Interviewer: The target is a RusA family crossover junction endodeoxyribonuclease, with this sequence: MKQVIQGTCPSKSNCYRIGTKGLFKTAALTRYENMFYIQCNHYRNRNITDYFELHVDVFYPNQRADLDNSLKIVLDCLQKVKAIKNDNKCVKIVAQKFLDAKEPRIEFQLIEV

The starting antibody Fv, numbered sequentially along its heavy chain (HC) and light chain (LC), is: VH: EVQLLESGGDLIQPGGSLRLSCAASGVTVSENYMSWVRQAPGKGLEWVSIIRFTGSIRYADSVKGRFTISRDNSKNTLYLQMHSLRAEDTAVYYCARLYDHRYFDVWGKGTTVTVSS VL: DIVMTQSPSFLSASVGDRVTITCRASQGILKHLAWYQQKPGKAPKLLIQAASTLQSGVPSRFSGSGSGTEFTLTISSLQPEDFATYYCQQYFQAPPTFGQGTKVEIK

The two are predicted to dock like this:
Amino acid sequence: MKQVIQGTCPSKSNCYRIGTKGLFKTAALTRYENMFYIQCNHYRNRNITDYFELHVDVFYPNQRADLDNSLKIVLDCLQKVKAIKNDNKCVKIVAQKFLDAKEPRIEFQLIEV
Amino acid sequence: EVQLLESGGDLIQPGGSLRLSCAASGVTVSENYMSWVRQAPGKGLEWVSIIRFTGSIRYADSVKGRFTISRDNSKNTLYLQMHSLRAEDTAVYYCARLYDHRYFDVWGKGTTVTVSS
Amino acid sequence: DIVMTQSPSFLSASVGDRVTITCRASQGILKHLAWYQQKPGKAPKLLIQAASTLQSGVPSRFSGSGSGTEFTLTISSLQPEDFATYYCQQYFQAPPTFGQGTKVEIK
Repeated sequence: MKQVIQGTCPSKSNCYRIGTKGLFKTAALTRYENMFYIQCNHYRNRNITDYFELHVDVFYPNQRADLDNSLKIVLDCLQKVKAIKNDNKCVKIVAQKFLDAKEPRIEFQLIEV
Repeated sequence: EVQLLESGGDLIQPGGSLRLSCAASGVTVSENYMSWVRQAPGKGLEWVSIIRFTGSIRYADSVKGRFTISRDNSKNTLYLQMHSLRAEDTAVYYCARLYDHRYFDVWGKGTTVTVSS
Repeated sequence: DIVMTQSPSFLSASVGDRVTITCRASQGILKHLAWYQQKPGKAPKLLIQAASTLQSGVPSRFSGSGSGTEFTLTISSLQPEDFATYYCQQYFQAPPTFGQGTKVEIK
């Protein structure tokens, strides 16, 4: 069953700042993670512990976005909302890039193997 | 077998209102991206509106504010309520499934709307 | 919106001919392109998705190619049942948009 998460994945340069004690999450990344948790109602707490595939379409507001950074954010968010136990069980990723300036989002499905 | 069957097309005067229906079988309207696509006589295809499985809705700029897409999940039926009809709305209206927000892989037979003064 | 422009708008060809239809996008769309066939009085039928992937049941004489901004649909040996209007459609950027169509007439 497909899950939709509205919002734009932050760019690589807008995920972390360097501070005196190391890396800190930006407000943009924290906001995205919170919105992901609120919206991820289909997969939240599914606790997939075995092998899985991630099939995701990413809709960016413009063409300059970095698809691999978005994939990292999505997998981290899936662990944070307890949809998956560990991303090292991800055995296949099918990802495609699209544009939608009016409705930036991801649409994804987890397939248990 | 997947089938989409439109109805409700008619001849109507400018400014009038009309409601199109699309009865679906073999595909669950509430679990898919459902769309209306129209074709003016002798012209090409124009996307009109989409309702996603999430319930989110989008319209072409040419119909925004005048047309309303909706669905009745208990009847597995898609609707297009049209108001303030204009001559340029004259077209065959197709109900279609937009496969995974990408392409239209299932089409109805179409229903004809004619708006003439 | 991404404007899709087809050429030619009309063509006339004999059975057995190789027919090529071109579709140009106003900006890059990767390979997010579909082709449709529409016969008179009928709904469009999906032929090709992802620029080159034939739908199940579509004859192998149909093929698609291209990426970025330029795409082609080729019918290697035109058959009588291929007289129709052909449309391209991009699905890279919302809203989905169609080319104006290419009408193929068979002598």

Designer: All structures and binding changes here come from computational prediction, not measurement.

Interviewer: What happens with HC Thr54Val/Asp100Gly?

Designer: Predicted affinity decreases. HC Thr54 in CDR-H2 rests against target Val4, a contact valine does not maintain. In CDR-H3, glycine gives up HC Asp100's salt bridge to target Lys2, and neighbouring HC His101 loses its hydrogen bond to target Asp57. Either edit could be responsible.

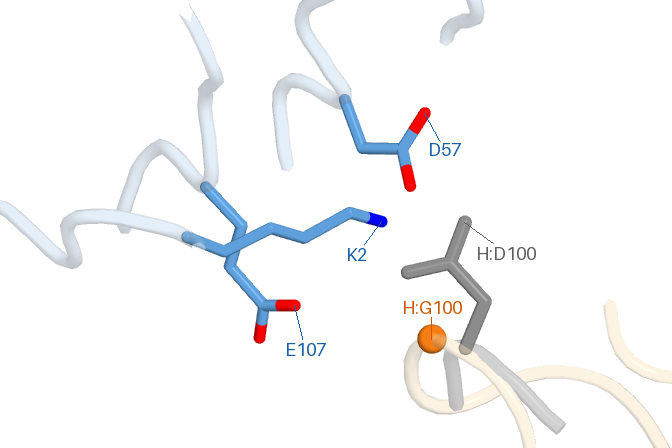
HC Asp100Gly near target Lys2, Asp57 and Glu107, with the old side chain gray, the new one orange and target residues blue. In every panel, a dashed line is a polar contact in that particular model; the discussion ignores those that don't recur across predictions.

Interviewer: And HC Tyr33Arg/Asp100Ala?

Designer: That is predicted to impair binding severely. HC Tyr33 in CDR-H1 lies against target Glu107 and hydrogen-bonds to it, while alanine cannot continue the salt bridge to target Lys2. The variant has no reliable modelled placement, so I cannot say whether arginine reaches the glutamate.

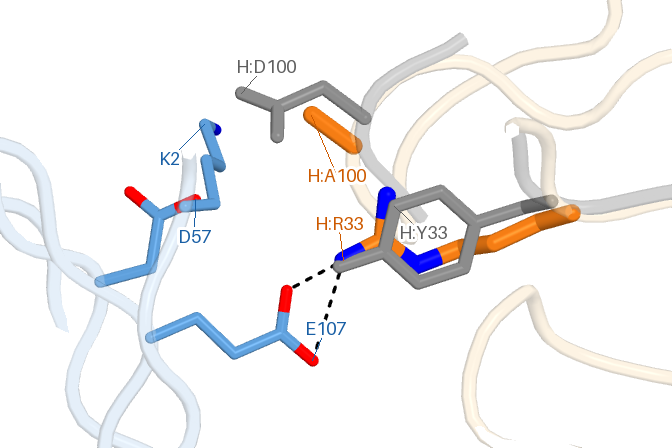
HC Tyr33Arg/Asp100Ala with target Lys2, Asp57 and Glu107.

Interviewer: How does HC Tyr33Leu/Arg102Tyr fare?

Designer: Predicted affinity falls sharply. Leucine lacks the hydroxyl for bonding to target Glu107. HC Arg102 in CDR-H3 forms a salt bridge with target Asp57 and touches target Phe98, and tyrosine removes its charge. Both losses are plausible causes, but the new complex is too uncertain to interpret.

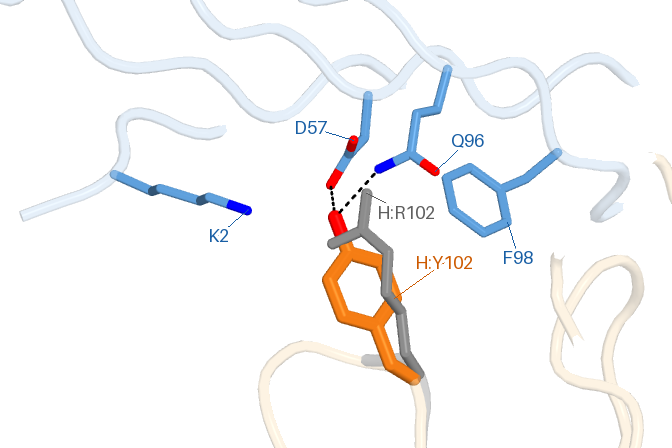
HC Arg102Tyr with target Lys2, Asp57, Gln96 and Phe98.

Interviewer: What about LC Tyr91Trp/Ala94Phe, in CDR-L3?

Designer: The pair is predicted to impair binding greatly. LC Tyr91 only grazes target Phe98, as LC Ala94 does target Leu99 and Asp100. Larger rings might crowd the loop, though without a dependable structure that is a guess.

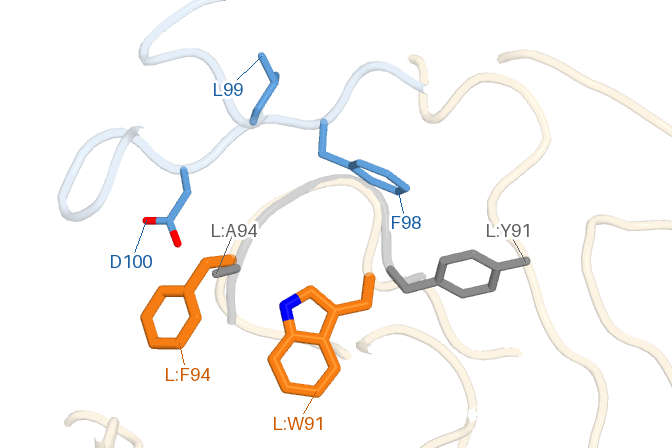
LC Tyr91Trp/Ala94Phe with target Phe98, Leu99 and Asp100.

Interviewer: What does LC Gln27His do?

Designer: Predicted affinity is essentially unchanged. This CDR-L1 glutamine brushes target Gln63 and Leu99, and histidine makes no consistent contact. The position seems peripheral, and the parent sequence stays as it is.

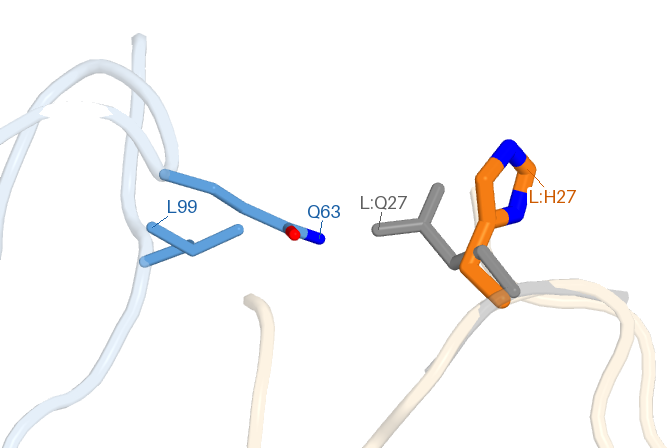
LC Gln27His with target Gln63 and Leu99.

Interviewer: And HC Ser56Thr?

Designer: Predicted binding holds level. Both small hydroxyl side chains only skim target Glu103 from CDR-H2. HC Arg102 loses contact with target Phe98, at no evident cost.

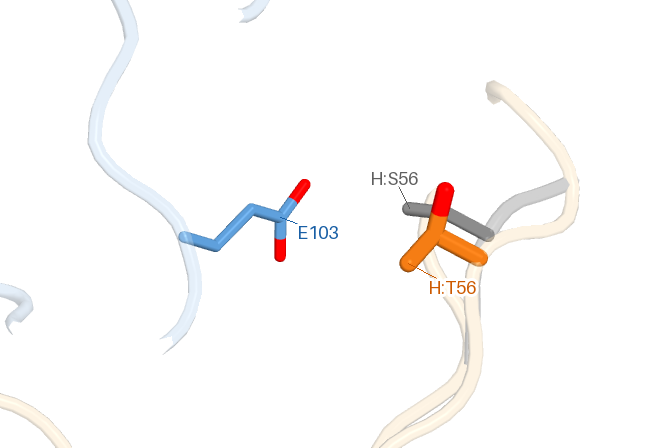
HC Ser56Thr beside target Glu103.

Interviewer: What comes of HC Phe53Ile/LC Phe92Trp?

Designer: A large decrease in predicted affinity. HC Phe53 covers target Lys2 and Val4. LC Phe92 nestles against target Gln63, Phe98 and Leu99, with a hydrogen bond between its backbone and that leucine's. Reshaping either side chain could spoil the fit, but no trustworthy complex emerges to show which.

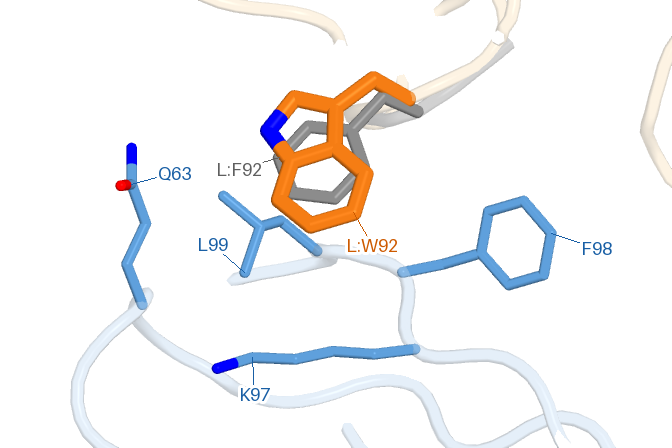
LC Phe92Trp with target Gln63, Lys97, Phe98 and Leu99.

Interviewer: How about HC Phe53Asp/LC Tyr91Val?

Designer: It is predicted to impair binding badly, and its placement is unresolved. Aspartate could in principle pair with target Lys2, but it is a poor substitute for a ring against hydrophobic target Val4. Valine also removes the ring near target Phe98, so the blame cannot be divided.

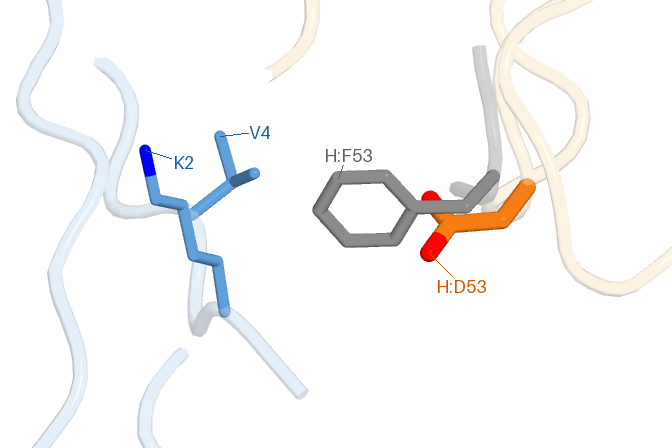
HC Phe53Asp with target Lys2 and Val4.

Interviewer: What about LC Tyr91Phe alone?

Designer: Predicted affinity drops steeply, and the complex cannot be modelled with confidence. Only a hydroxyl is removed, from a residue that scarcely reaches target Phe98. The contacts do not explain this result.

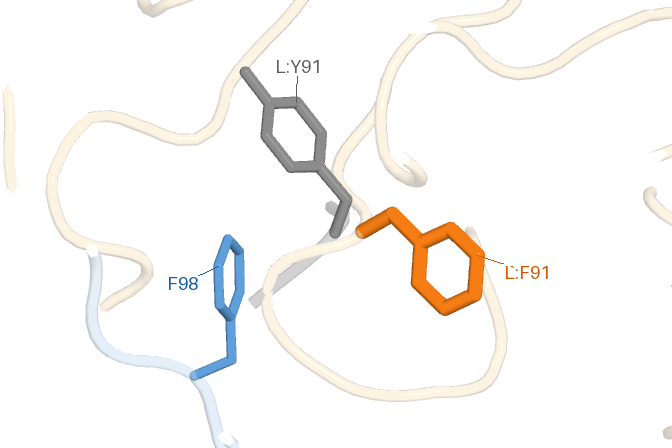
LC Tyr91Phe beside target Phe98.

Interviewer: What does HC Arg52Ala do?

Designer: Predicted affinity increases, and this becomes the parent sequence. The CDR-H2 arginine forms a salt bridge with target Glu103 but also sits near positively charged target Arg105. Alanine has no lasting contact, yet HC Ser56 now hydrogen-bonds to target Glu103, and LC Phe92 reaches target Lys97. I infer that the long arginine costs more in crowding or repulsion than its salt bridge returns.

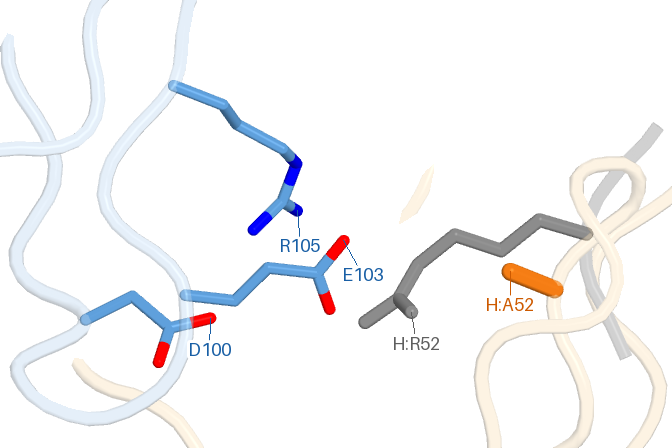
HC Arg52Ala with target Asp100, Glu103 and Arg105.

Interviewer: On that parent sequence, what about LC Gly28Ala/Tyr91Asn?

Designer: There is no appreciable change in predicted affinity, so neither edit is kept. Alanine loses the glycine's faint contact with target Gln63, asparagine grazes target Phe98 as tyrosine does, and LC Phe92 slips off target Lys97. In this setting, LC position 91 needs no ring. Perhaps a neutral polar group matters there, since tyrosine and asparagine both have one.

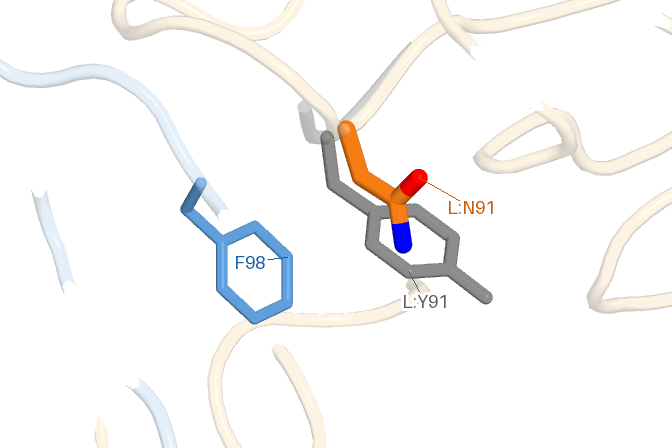
LC Tyr91Asn beside target Phe98.

Interviewer: And HC Tyr33Phe/LC Phe92Tyr?

Designer: These edits are predicted to impair binding heavily. In the parent sequence, HC Tyr33 hydrogen-bonds to target Arg105 and Glu107, which a phenylalanine side chain cannot do. The other edit adds a hydroxyl to the ring lying along target Lys97, Phe98 and Leu99. With no credible structure, either remains suspect.

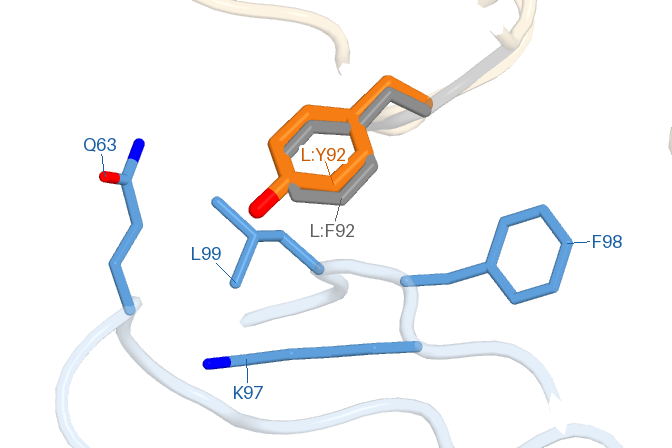
LC Phe92Tyr with target Gln63, Lys97, Phe98 and Leu99.

Interviewer: What happens with LC Phe92Ser?

Designer: Predicted affinity stays about the same, and the edit is not adopted. Serine loses the ring's packing but preserves the backbone hydrogen bond to target Leu99. LC His32 trades its packing against target Gln96 and its bond to the target Lys97 backbone for a hydrogen bond to that glutamine, while LC Ala94 meets target Asp100. These adjustments may compensate for the ring.

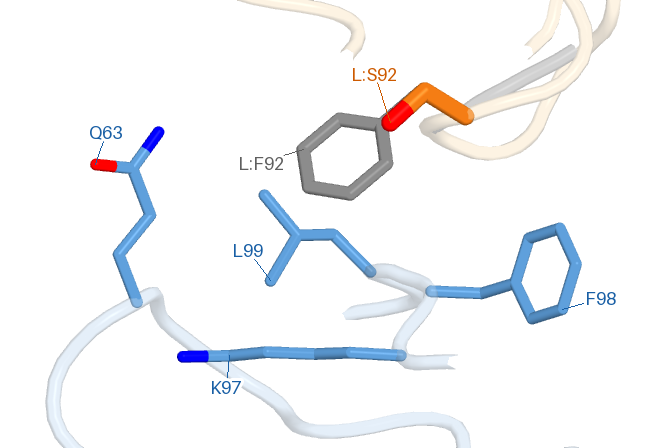
LC Phe92Ser with target Gln63, Lys97, Phe98 and Leu99.

Interviewer: And HC Arg102Tyr by itself?

Designer: Predicted affinity decreases greatly. Tyrosine hydrogen-bonds to target Asp57 and Gln96, lies against that aspartate and target Phe98, and removes a positive charge near target Lys2. That sounds attractive, but the salt bridge to target Asp57 is gone. Charge pairing appears to be worth more here than the neutral contacts.

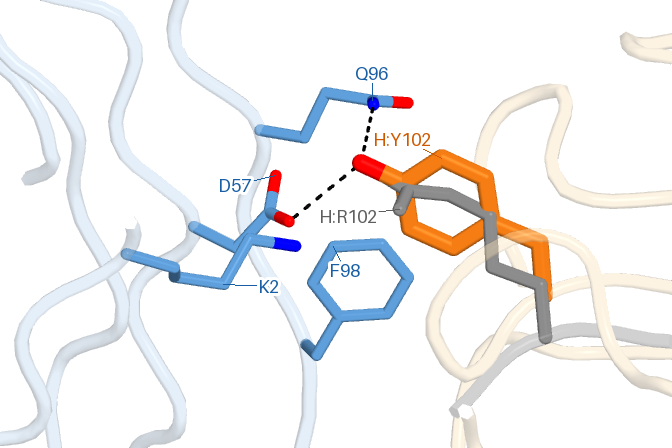
HC Arg102Tyr with target Lys2, Asp57, Gln96 and Phe98.

Interviewer: What about HC Thr54Tyr/Ser56Lys?

Designer: This variant is predicted to improve binding, and both edits join the parent sequence. Tyrosine keeps threonine's contact with target Val4, extends to target Glu103, and hydrogen-bonds to both that glutamate and target Arg105. A hydroxyl can donate and accept, which suits such mixed charges. Lysine replaces serine's hydrogen bond to target Glu103 with packing, without a salt bridge. Elsewhere, LC Ala94 gains contact with target Asp100, while HC His101 loses packing against target Asp57 and LC His32 lets go of target Gln96 and Lys97. The two edits share the credit.

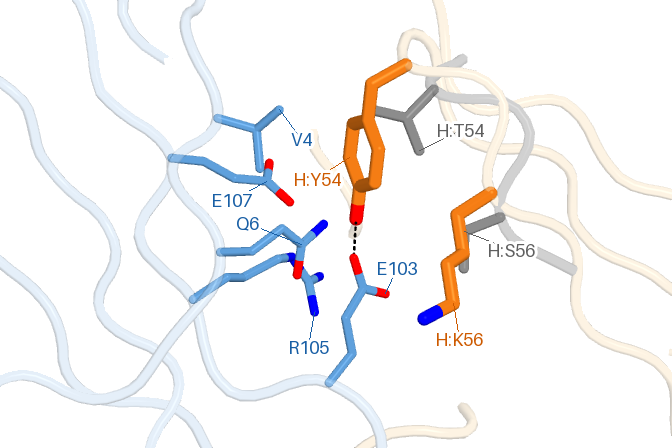
HC Thr54Tyr/Ser56Lys with target Val4, Gln6, Glu103, Arg105 and Glu107.

Interviewer: From there, what does HC Ala52Lys/LC Phe92Leu do?

Designer: It leaves predicted affinity much as it is, so the parent sequence stands. Lysine restores both the salt bridge to target Glu103 and the like-charge approach to target Arg105. Leucine keeps phenylalanine's contacts with target Phe98 and Leu99, including the backbone bond. Gains elsewhere, such as LC Gly28 bonding to target Gln63, may offset losses, such as LC Ala94's backbone bond to target Leu99. A positive charge at HC position 52 is thus tolerable in this combination.

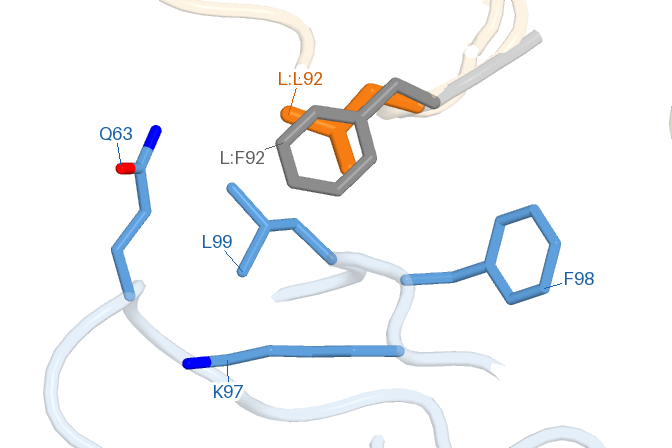
LC Phe92Leu with target Gln63, Lys97, Phe98 and Leu99.

Interviewer: How does HC Glu31Asp/Arg102Trp fare?

Designer: It is predicted to impair binding substantially. Neither acid at HC position 31 holds a contact with the target. Tryptophan hydrogen-bonds to target Asp57 and lies against it and target Phe98, but forfeits the salt bridge. LC Ala94 also loses its hold on target Leu99 and Asp100. The resemblance to HC Arg102Tyr suggests the missing charge is the main cause.

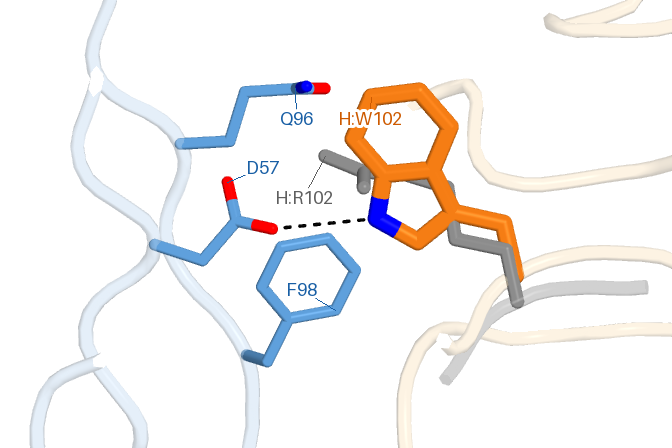
HC Arg102Trp with target Asp57, Gln96 and Phe98.

Interviewer: And LC Tyr91Lys/Phe92Ile?

Designer: Predicted affinity falls a long way, with no reliable arrangement of the complex. Lysine introduces a charge near target Phe98, and isoleucine branches close to the backbone that bonds to target Leu99. Either might disturb CDR-L3.

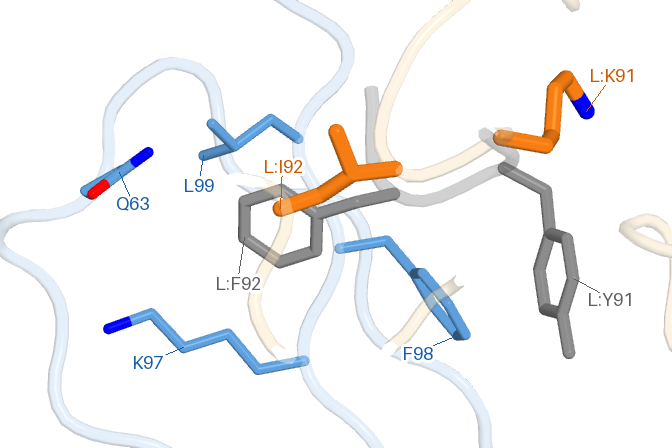
LC Tyr91Lys/Phe92Ile with target Gln63, Lys97, Phe98 and Leu99.

Interviewer: Which design comes out best overall?

Designer: The one carrying HC Arg52Ala/Thr54Tyr/Ser56Lys. Its predicted affinity is far higher than the starting design's, and confidence in its modelled interface is moderate. Its sequence is: VH: EVQLLESGGDLIQPGGSLRLSCAASGVTVSENYMSWVRQAPGKGLEWVSIIAFYGKIRYADSVKGRFTISRDNSKNTLYLQMHSLRAEDTAVYYCARLYDHRYFDVWGKGTTVTVSS VL: DIVMTQSPSFLSASVGDRVTITCRASQGILKHLAWYQQKPGKAPKLLIQAASTLQSGVPSRFSGSGSGTEFTLTISSLQPEDFATYYCQQYFQAPPTFGQGTKVEIK

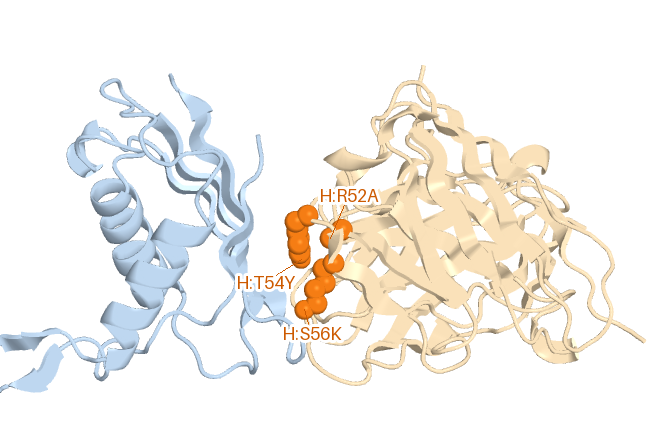
The whole final complex, with the target pale blue, the binder pale orange and side chains that differ from the start as orange spheres.

Interviewer: What does this target want from a binder?

Designer: The predictions favor a positive charge facing target Asp57, supplied by HC Arg102, with HC His101 hydrogen-bonding alongside and touching target Phe59 and Phe98. Around target Glu103, Arg105 and Glu107, they favor hydrogen-bonding tyrosines at HC positions 33 and 54, the latter together with HC Lys56, and alanine over arginine at HC position 52. HC Arg58 pairs with target Asp100 and Glu103 throughout as far as the starting and final models show, though no variant tests it.

They also favor retaining HC Phe53 against target Lys2 and Val4, and HC Asp100 paired with that lysine, although the evidence for these and for HC Tyr33 comes only from paired edits. Along target Phe98 and Leu99, the CDR-L3 backbone hydrogen bonds look worth preserving, while LC position 92 can accommodate phenylalanine, serine or, in one combination, leucine.

The predictions argue against aromatic replacements for HC Arg102 and against nonpolar or charged replacements for LC Tyr91, where only phenylalanine is tested alone. They also discourage judging an edit by how many contacts it adds.